Interviewer: The target is a DUF3850 domain-containing protein, and the chain shown may be just one domain of it: MPKIHDLKILPTYFDDVAKGRKTFELRFDDRGYFEGDLLLLREWENGTYTGRRVVVKVTYILKGFDGLKDGWVILSIKRVKGGLK
The starting binder is an antibody Fv, with VH listed before VL: VH: QVQLPESGPRLVKPSETLSLTCSVSGESISNDDNEWTWIRQHPGKGLEWIGNIQSSGKTNYSPSLKTRLTISIDTSKNQFYLRLNSATAADTAVYYCARIAFDFSGSSSGSRDRVVWGQGTTVTVSS VL: DIVMTQSPLSLPVTPGEPASISCRSSQSVVADDGWSDVDWYLQKPGQSPQLLIYLNLFLISGVPDRFSGSGSGTYFTLKISRVEAEDVGVYYCMQSYPRYYTFGQGTKVEIK

The two are predicted to dock like this:
């Protein structure tokens, strides 16, 4: 079963992900991300969660790349609909 | 390891204020990833969510309790509080505090639990 | 206000048999993205409740895969494919959409 990871996202990045413009996330991998995992991105602003969220699927992981600091990864992401099938 | 012991008077007279304290250890209450939560369980019945507070001071209250309810936070004592005015016998319950994490991960390796519960404290409202 | 209604309220089961618990919300608890804000809890005798299923679909670490959630909109189901003695206790659904939480009444599962 794929895992789901709840993460903060700032409002401007939230909008770009929700519109499909931002198709990646740069994260420190303290969670153990795998391809096929889901990210629940919760909008967070000024010390509180706003209540908005978007769910994305991890489609590819770039790690161990020379231009990334150790432990940091780039996650390719795609929005996914909930269980309305 | 996060722990959330509840404390306060176990007997409250009708019309008086029910007041409880949740003392948080193993985690800072200033962590803005959490909802600091009160839940109660009536005798022989199920769970009822009361309300929560975030470290910012933002609260959400159960609509049925909202007019009598205050939840507050004291970051210097690492505590949050429940105050329920005008107590009646219907307020007799086991009261739990809980922490609900918004940075939850389904991984078992090193990730925080989504929900941590206190052990509960019984409050009886009786004359 | 959102009301969560569970059925049945009492569920005697035979070990090895399947079990099913339903939870109906008085209004939709589906967020704009189609995801349902419904969680499932188990309270074993003498214990605080424990989270089993997150967003009606995701098993919490350590929860056996005989547990599953399904449904959407206003109707949600928790299923146990093969009940074991350790599964006894009271099961609650809980919704968190949009801003406050509501528990169902609970379903007591016990071995008959």
């Amino acid at each position: 079963m794929p895992k789901i990871h709840d993460l903060k996202i700032l409002p401007t990045y939230f909008d770009d992900v929700a519109k499909g413009r931002k198709t990646f996330e740069l994260r420190f991998d303290d969670r153990g991300y795998f391809e096929g995992d889901l990210l629940l991105l919760r909008e967070w602003e000024n010390g509180t969660y706003t209540g908005r969220r978007v769910v994305v699927k991890v489609t590819y992981i770039l790690k161990g790349f020379d231009g990334l600091k150790d432990g940091w990864v780039i996650l390719s992401i795609k929005r996914v609909k909930g269980g309305l099938k | 390891q996060v722990q959330l012991p509840e404390s306060g008077p176990r007997l409250v007279k009708p019309s008086e204020t029910l007041s409880l304290t949740c003392s948080v250890s193993g985690e800072s209450i200033s962590n803005d990833d959490n909802e600091w939560t009160w839940i109660r369980q009536h005798p022989g019945k199920g769970l009822e969510w009361i309300g929560n507070i975030q470290s910012s001071g933002k609260t959400n209250y159960s609509p049925s309790l909202k007019t009598r309810l205050t939840i507050s936070i004291d970051t210097s004592k690492n505590q949050f509080y429940l105050r329920l005015n005008s107590a009646t016998a219907a307020d007799t319950a086991v009261y739990y505090c809980a922490r609900i994490a918004f940075d939850f991960s389904g991984s078992s390796s090193g990730s925080r639990d989504r929900v941590v519960w206190g052990q509960g404290t019984t409050v009886t409202v009786s004359s | 206000d959102i009301v969560m209604t569970q059925s049945p309220l009492s569920l005697p089961v035979t070990p090895g048999e399947p079990a099913s618990i339903s939870c109906r919300s008085s209004q939709s608890v589906v967020a704009d993205d189609g995801w349902s804000d419904v969680d499932w809890y188990l309270q074993k005798p003498g214990q605080s409740p424990q989270l089993l299923i997150y967003l009606n679909l995701f098993l919490i670490s350590g929860v056996p895969d005989r547990f599953s959630g399904s449904g959407s909109g206003t109707y949600f189901t928790l299923k146990i494919s093969r009940v074991e003695a350790e599964d006894v206790g009271v099961y609650y659904c809980m919704q968190s959409y949009p801003r406050y939480y509501t528990f169902g009444q609970g379903t007591k599962v016990e071995i008959k």
How does it sit on the target?

Designer: Everything we discuss here, structures and outcomes alike, is computed by a structural model: likely, but not verified by measurement. I number residues sequentially along each chain, and H: or L: always marks the binder. In the starting model, H:D32 and H:D33 in CDR-H1 form salt bridges with the target's K8, and H:D32 also lies against W44. CDR-H3 runs along the target's first strand, where H:F104 and H:G106 make backbone-to-backbone hydrogen bonds with D6 and I4, and H:R114 forms a salt bridge with D6. On the light chain, L:D33 and L:D37 pair with the target's R53, L:W35 covers L38 and V55, and L:Y54 and L:F58 rest on I4.

Interviewer: The first round makes one substitution in CDR-H3, G to A at position H:106. What does the glycine do?

Designer: It has no side chain to offer, but its backbone hydrogen-bonds with the backbone of the target's I4. The alanine version is predicted to rank better, so it becomes the baseline. The bond to I4 stays. Nearby, H:D32 now also touches G47, while H:R114 loses its salt bridge with D6. Alanine adds only one small methyl group, which this spot probably has room for.

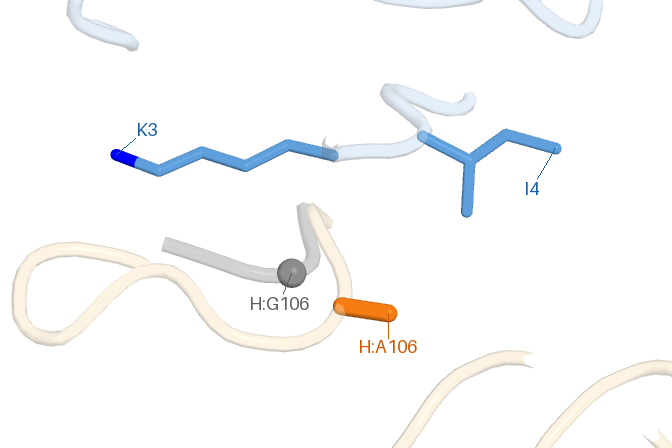
G to A at position H:106, beside the target's K3 and I4, with the old side chain in gray, the new one in orange and the target in blue. Each close-up shows one of several predicted models, with close polar atoms joined by dashes; the text counts only contacts that most of the models share.

Interviewer: Next is W to F at position L:35, in CDR-L1. What is the tryptophan touching?

Designer: It lies over the target's L38, V55, G82, G83 and L84, and its side chain hydrogen-bonds to the backbone of V80 and G82. With phenylalanine the design ranks better again in the model, and this substitution also joins the baseline. The new ring keeps L38, V55, G83 and L84 but gives up both hydrogen bonds. My inference is that a smaller, purely nonpolar ring suits this greasy patch well enough to outweigh them.

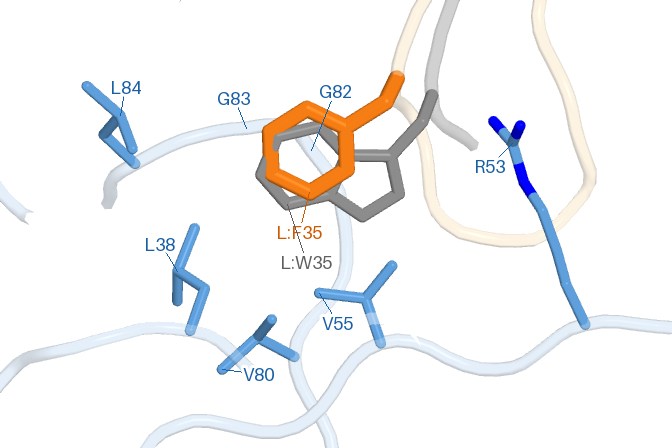
W to F at position L:35, near the target's L38, R53, V55, V80, G82, G83 and L84.

Interviewer: Staying on the light chain, the next round tries L to E at position L:57, in CDR-L2.

Designer: That leucine rests on the target's L84, near the end of the chain. The glutamate is predicted to rank about level, so the baseline stays as it is. Its side chain hydrogen-bonds to the backbone of G83 and L84 and lies against both. Polar contacts seem to replace a greasy one at roughly even value.

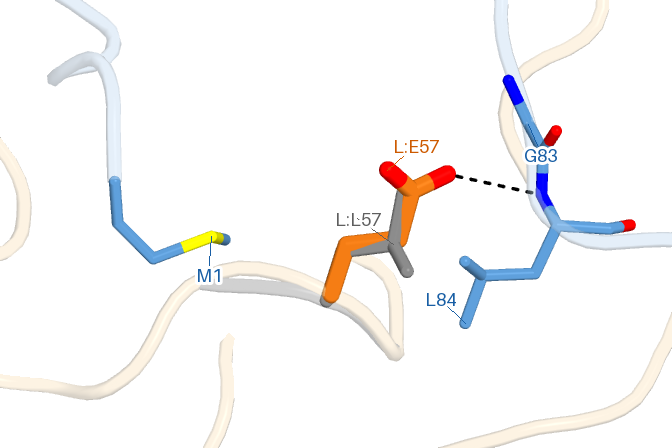
L to E at position L:57, with the target's M1, G83 and L84.

Interviewer: Back in CDR-H3, what about S to H at position H:111?

Designer: The serine has no steady contact with the target. Histidine makes no real difference to the predicted ranking, and it isn't carried forward. It does reach the target's R31, both hydrogen-bonding to it and lying against it, while H:D32 loses its touch on G47. The new contacts alone would suggest a gain, so they don't explain the level result.

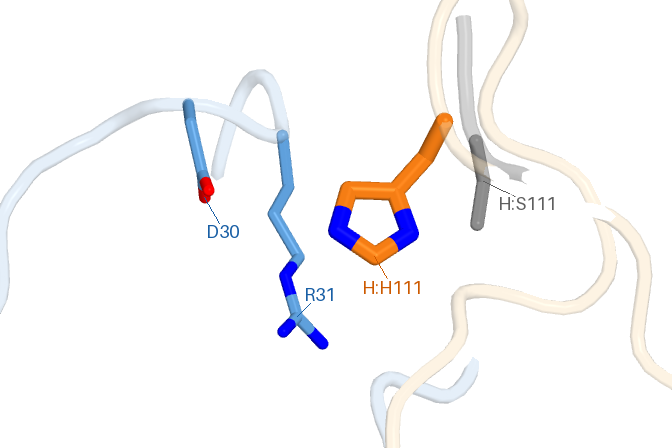
S to H at position H:111, with the target's D30 and R31.

Interviewer: Now three substitutions at once on the heavy chain: D to Y at position H:32, S to T at position H:105 and A to E at position H:106.

Designer: All three old residues are engaged. H:D32 has its salt bridge with K8 and lies on W44 and G47, H:S105 hydrogen-bonds to the target's H5 and R31, and H:A106 keeps the backbone bond to I4. Together, the substitutions rank far worse in the model, and the baseline is unchanged. The new tyrosine and glutamate hold no steady contact, and the threonine hydrogen-bonds to D30 instead. Losing the negative charge opposite K8 probably hurts, but the round can't divide the blame among the three.

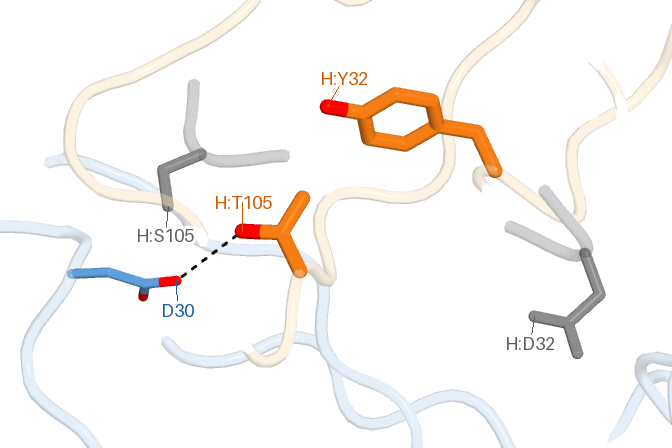
S to T at position H:105 and D to Y at position H:32, with the old binder laid onto the new pose and the target's D30 drawn.

Interviewer: A single substitution next, G to E at position L:34 in CDR-L1, right beside the phenylalanine.

Designer: The glycine only grazes the target's G82 and G83. Its replacement comes out about even in the predictions, so it is not adopted. The glutamate lies against K81, an oppositely charged neighbour, but the model shows no salt bridge between them. That may be why the added charge brings so little.

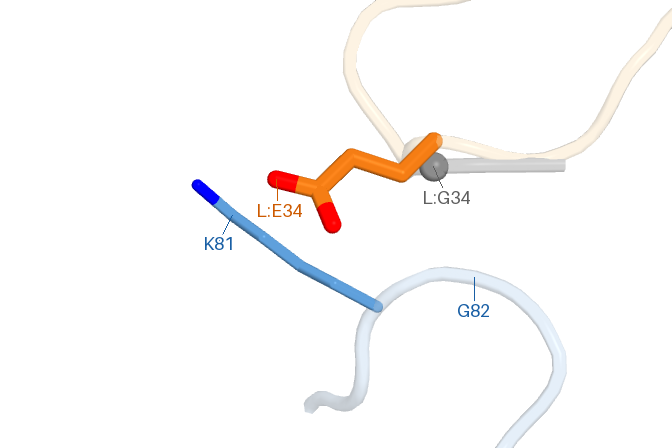
G to E at position L:34, with the target's K81 and G82.

Interviewer: The next round combines S to G at position H:107, L to E at position L:57 and Y to K at position L:101.

Designer: Before the change, H:S107 in CDR-H3 brushes the target's K3, L:L57 rests on L84, and L:Y101 in CDR-L3 touches nothing steadily. The trio is predicted to rank better, and all three substitutions enter the baseline. Yet none of the new residues gains a firm contact: the glycine still just brushes K3, and this time the glutamate has no steady partner. Elsewhere, H:D33 now lies on Y49 and H:S108 hydrogen-bonds to the backbone of R31, while H:D103 loses a salt bridge with R31. The contacts don't show which substitution helps. The glutamate was level when tried alone on the earlier baseline, but that doesn't settle its share here.

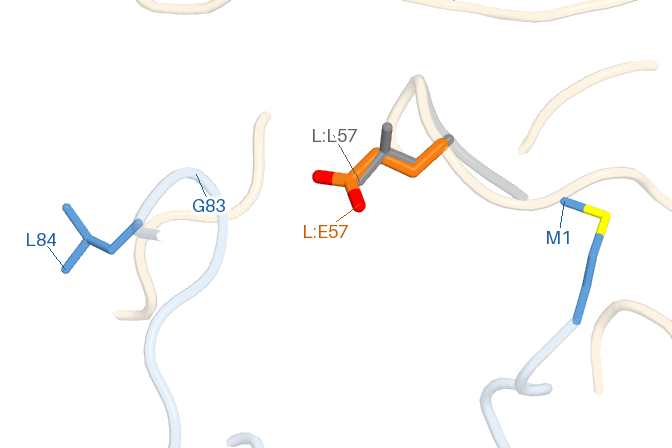
L to E at position L:57 in the three-substitution round, with the target's M1, G83 and L84.

Interviewer: And I to V at position H:29, in CDR-H1?

Designer: The isoleucine makes no steady contact with the target. Valine ranks about the same by prediction, and the baseline stands. It touches nothing on the target either, which fits a small trim in size away from the interface.

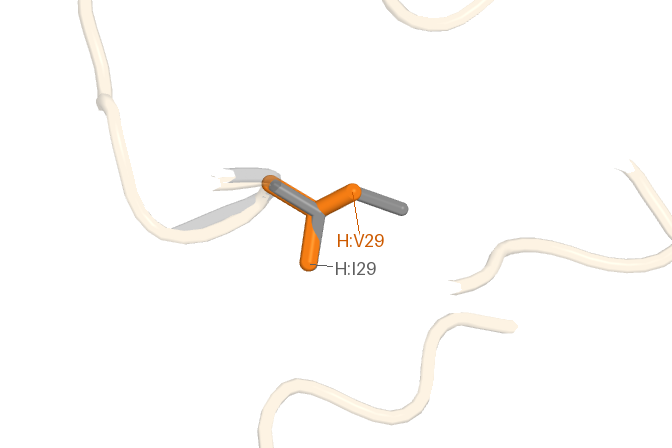
I to V at position H:29, with no target residue close enough to be drawn.

Interviewer: Then F to I at position L:58, in CDR-L2.

Designer: The phenylalanine covers the target's I4 and L38. Swapping it for isoleucine makes the design rank far worse in the model, so the phenylalanine stays. The isoleucine still meets I4 but no longer L38, and two distant contacts go as well: H:D33 on Y49 and H:S108 to R31. Both side chains are greasy, so the likely difference is the size and flat aromatic face of the ring.

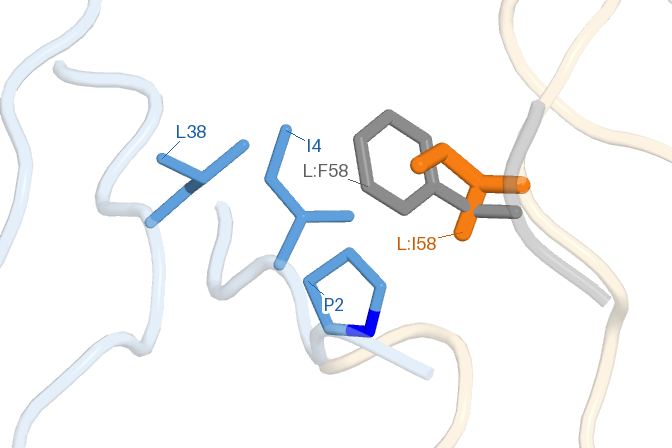
F to I at position L:58, with the target's P2, I4 and L38.

Interviewer: Another triple, all in CDR-H3: D to T at position H:103, A to P at position H:106 and S to P at position H:108.

Designer: At the outset, H:D103 sits loosely near D6 and R31, H:A106 holds its backbone bond to I4, and H:S108 hydrogen-bonds to the backbone of R31. The combination is expected to rank far worse, and none of it is kept. The threonine lies on D6, but the bonds to I4 and R31 from positions H:106 and H:108 vanish, as does the salt bridge between H:D33 and K8. Proline is rigid and may force the loop out of shape, though the three effects can't be separated.

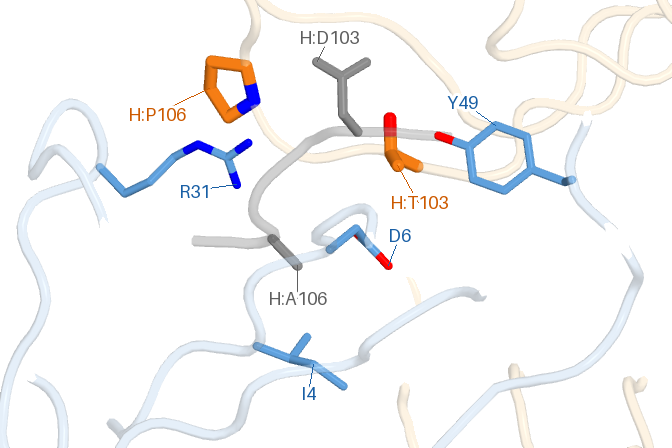
D to T at position H:103 and A to P at position H:106, with the target's I4, D6, R31 and Y49.

Interviewer: Next, a charge reversal near the end of CDR-H3: R to D at position H:114.

Designer: In the current baseline that arginine sits close to the target's R42, like charge near like charge, with no salt bridge to offset it. Even so, the aspartate ranks far worse in the predictions, and the arginine remains. The new residue has no steady contact. H:D103 gains a salt bridge with R31, but L:Y54 loses its packing against D6. The contacts don't fully explain so large a drop; one possibility is that a negative charge is unwelcome near the target's own D6.

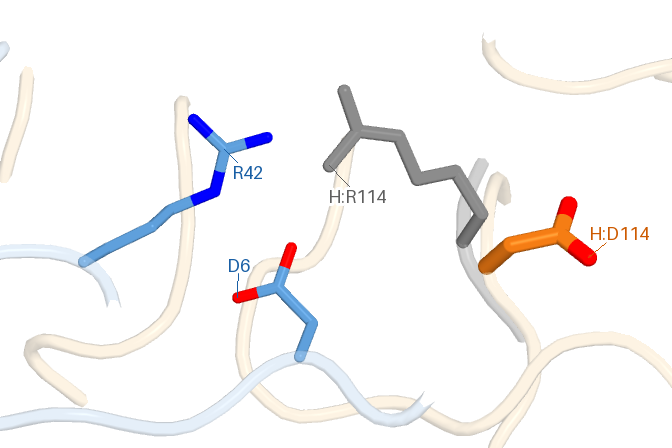
R to D at position H:114, with the target's D6 and R42.

Interviewer: S to H at position H:111 comes up again, this time on the newer baseline.

Designer: The serine still touches nothing steadily. The result is level once more in the model, and the serine stays. Histidine again hydrogen-bonds to R31 and now lies on D30 too, but H:D33 loses its packing on Y49 and H:F104 its backbone bond to R31. Gains and losses may simply cancel.

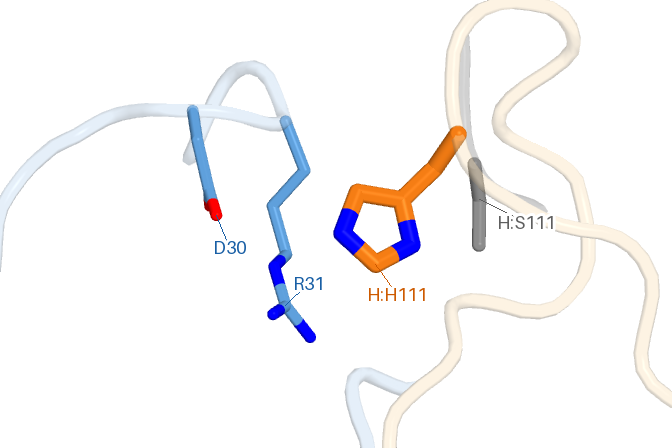
S to H at position H:111 on the newer baseline, with the target's D30 and R31.

Interviewer: How about D to N at position H:113, also in CDR-H3?

Designer: The aspartate has no steady target contact. Asparagine leaves the predicted ranking essentially unmoved, and it is not taken up. It makes no contact either, so the lost charge probably has nothing nearby to matter to.

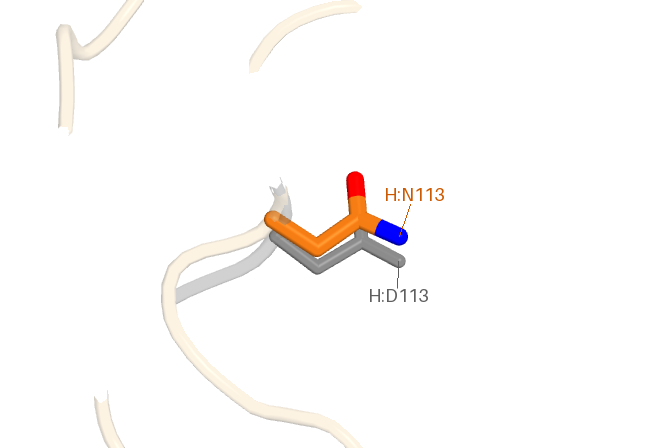
D to N at position H:113, with no target residue close enough to be drawn.

Interviewer: The next round spans both chains: A to I at position H:106, F to L at position L:35 and L to S at position L:55.

Designer: H:A106 has its backbone bond to I4, L:F35 covers L38, V55 and G82, and L:L55 in CDR-L2 only skims I4, L40 and R53. As a set they rank far worse in the model, and the baseline holds. The isoleucine keeps the bond and even lies on I4, but the leucine loses L38 and G82, and the serine touches nothing. The salt bridge from H:D32 to K8 disappears too. Less greasy and aromatic cover on the light chain is a plausible cause, but no single substitution can be singled out.

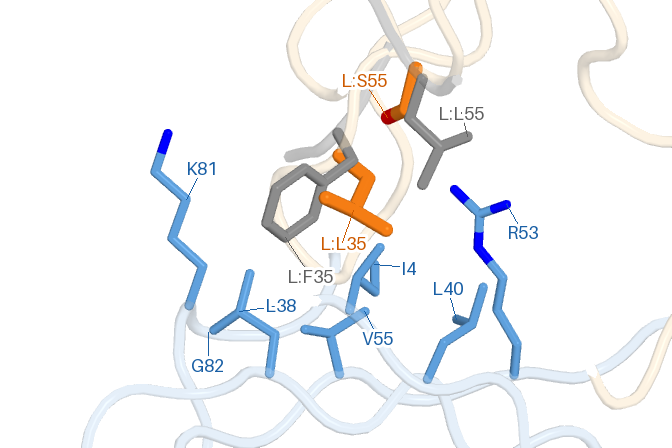
F to L at position L:35 and L to S at position L:55, with the target's I4, L38, L40, R53, V55, K81 and G82.

Interviewer: In CDR-H2, S to M at position H:55.

Designer: The serine merely skims the target's G47. Methionine is predicted to rank about level, and the serine is retained. The longer side chain finds no steady contact, and H:D32 stops touching G47. Greasy bulk seems to find nothing to cover here.

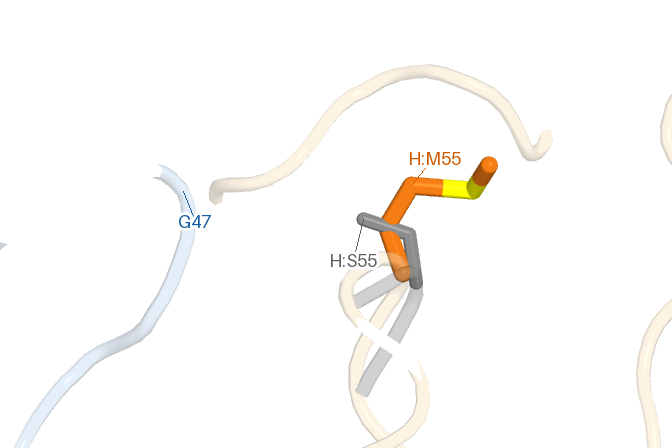
S to M at position H:55, with the target's G47.

Interviewer: Now the middle of CDR-H3: F to K at position H:104.

Designer: This phenylalanine lies on the target's D6, and its backbone bonds to D6 and R31. With lysine the design ranks far worse by prediction, so the substitution is dropped. Lysine only hovers near I4 and D6, and both backbone bonds are gone. H:R114 regains a salt bridge with D6, but H:D33 and H:Q54 lose contacts with Y49. A charged, flexible chain is probably a poor stand-in for a greasy ring here.

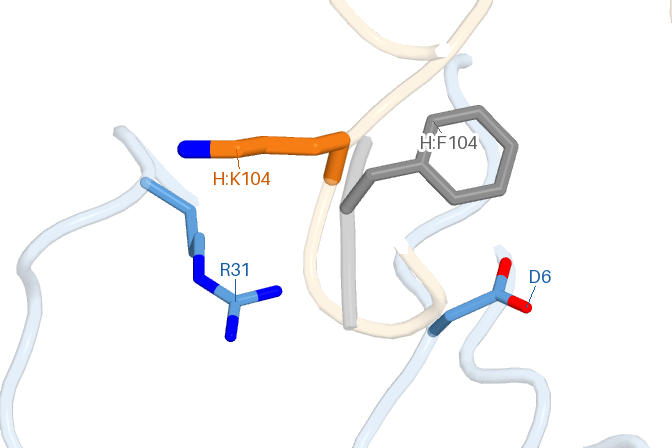
F to K at position H:104, with the target's D6 and R31.

Interviewer: And a gentler change at that same position, F to Y at H:104?

Designer: The starting contacts are the same: packing on D6, plus backbone bonds to D6 and R31. Tyrosine also ranks worse in the model, though not as badly as lysine, and phenylalanine stays in the baseline. The backbone bond with D6 survives, but the one to R31 and the packing on D6 do not. Since tyrosine keeps the ring, the added polar hydroxyl is the likely problem.

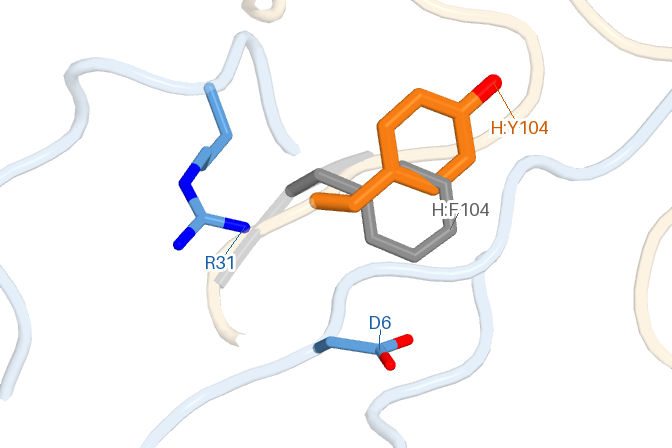
F to Y at position H:104, with the target's D6 and R31.

Interviewer: The next round changes three acidic residues: D to E at position H:32, D to Y at position H:33 and D to F at position L:37.

Designer: H:D32 and H:D33 both form salt bridges with K8, with H:D33 also bonded to Y49, and L:D37 forms one with R53. The triple is predicted to rank far worse, leaving the baseline as it was. The glutamate keeps K8 and W44, but the tyrosine and phenylalanine merely lie against K8 and R53. L:D33 loses its own salt bridge with R53 as well. Fewer negative charges facing a basic surface is the likely reason, though the shares stay unknown.

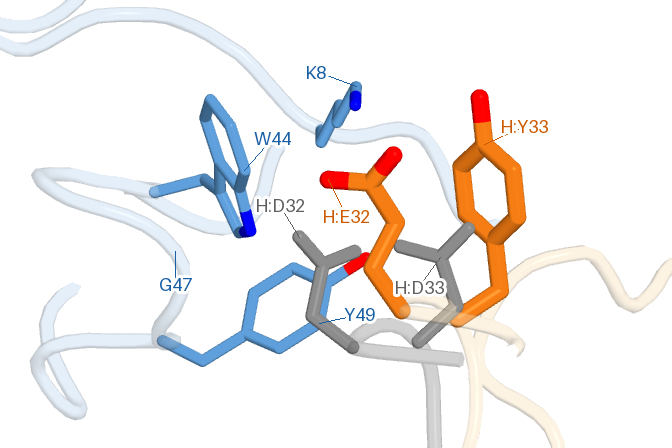
D to E at position H:32 and D to Y at position H:33, with the target's K8, W44, G47 and Y49.

Interviewer: So which design stands as the best overall?

Designer: The baseline set in the seventh round. It carries A at H:106, G at H:107, F at L:35, E at L:57 and K at L:101, and it is predicted to rank far better than the starting design, with a confidently modelled interface. Its sequence is: VH: QVQLPESGPRLVKPSETLSLTCSVSGESISNDDNEWTWIRQHPGKGLEWIGNIQSSGKTNYSPSLKTRLTISIDTSKNQFYLRLNSATAADTAVYYCARIAFDFSAGSSGSRDRVVWGQGTTVTVSS VL: DIVMTQSPLSLPVTPGEPASISCRSSQSVVADDGFSDVDWYLQKPGQSPQLLIYLNEFLISGVPDRFSGSGSGTYFTLKISRVEAEDVGVYYCMQSYPRYKTFGQGTKVEIK

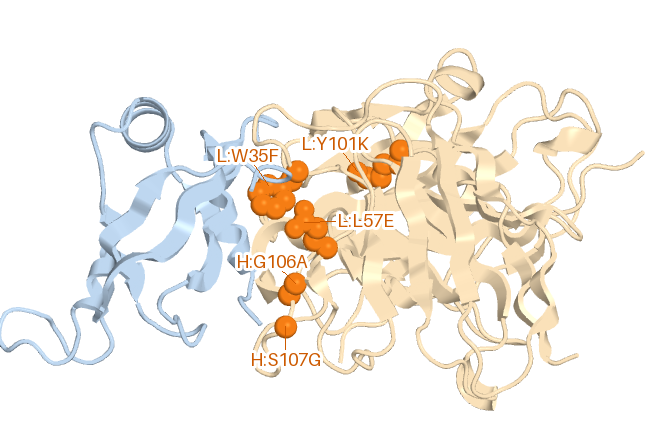
The whole complex, with the target in pale blue, the binder in pale orange and the side chains that differ from the start as orange spheres.

Interviewer: What does this target want from a binder?

Designer: The predictions favor acidic side chains facing its basic residues: H:D32 and H:D33 toward K8, L:D33 and L:D37 toward R53. That lesson keeps some doubt, because H:32, H:33 and L:37 change only in combinations and L:33 is never changed.

The single substitutions speak more clearly. Position H:104 favors phenylalanine, with tyrosine worse and lysine far worse. L:58 also wants phenylalanine, over I4 and L38. L:35 prefers phenylalanine to tryptophan; leucine there appears only in a losing trio. H:114 should stay arginine rather than become aspartate, even if the contacts don't fully say why.

At H:106, alanine beats glycine. Glutamate, proline and isoleucine appear only in combinations that rank far worse, so keeping that residue small is sensible but not proven.

H:29, H:55, H:111, H:113 and L:34 tolerate the substitutions tried, with no predicted gain. L:57 accepts glutamate, but the benefit of the trio with H:107 and L:101 can't be assigned to any one of them. What the predictions advise against is stripping acidic residues from the K8 and R53 contacts, putting polar or charged groups in place of the ring at H:104, and shrinking the ring at L:58.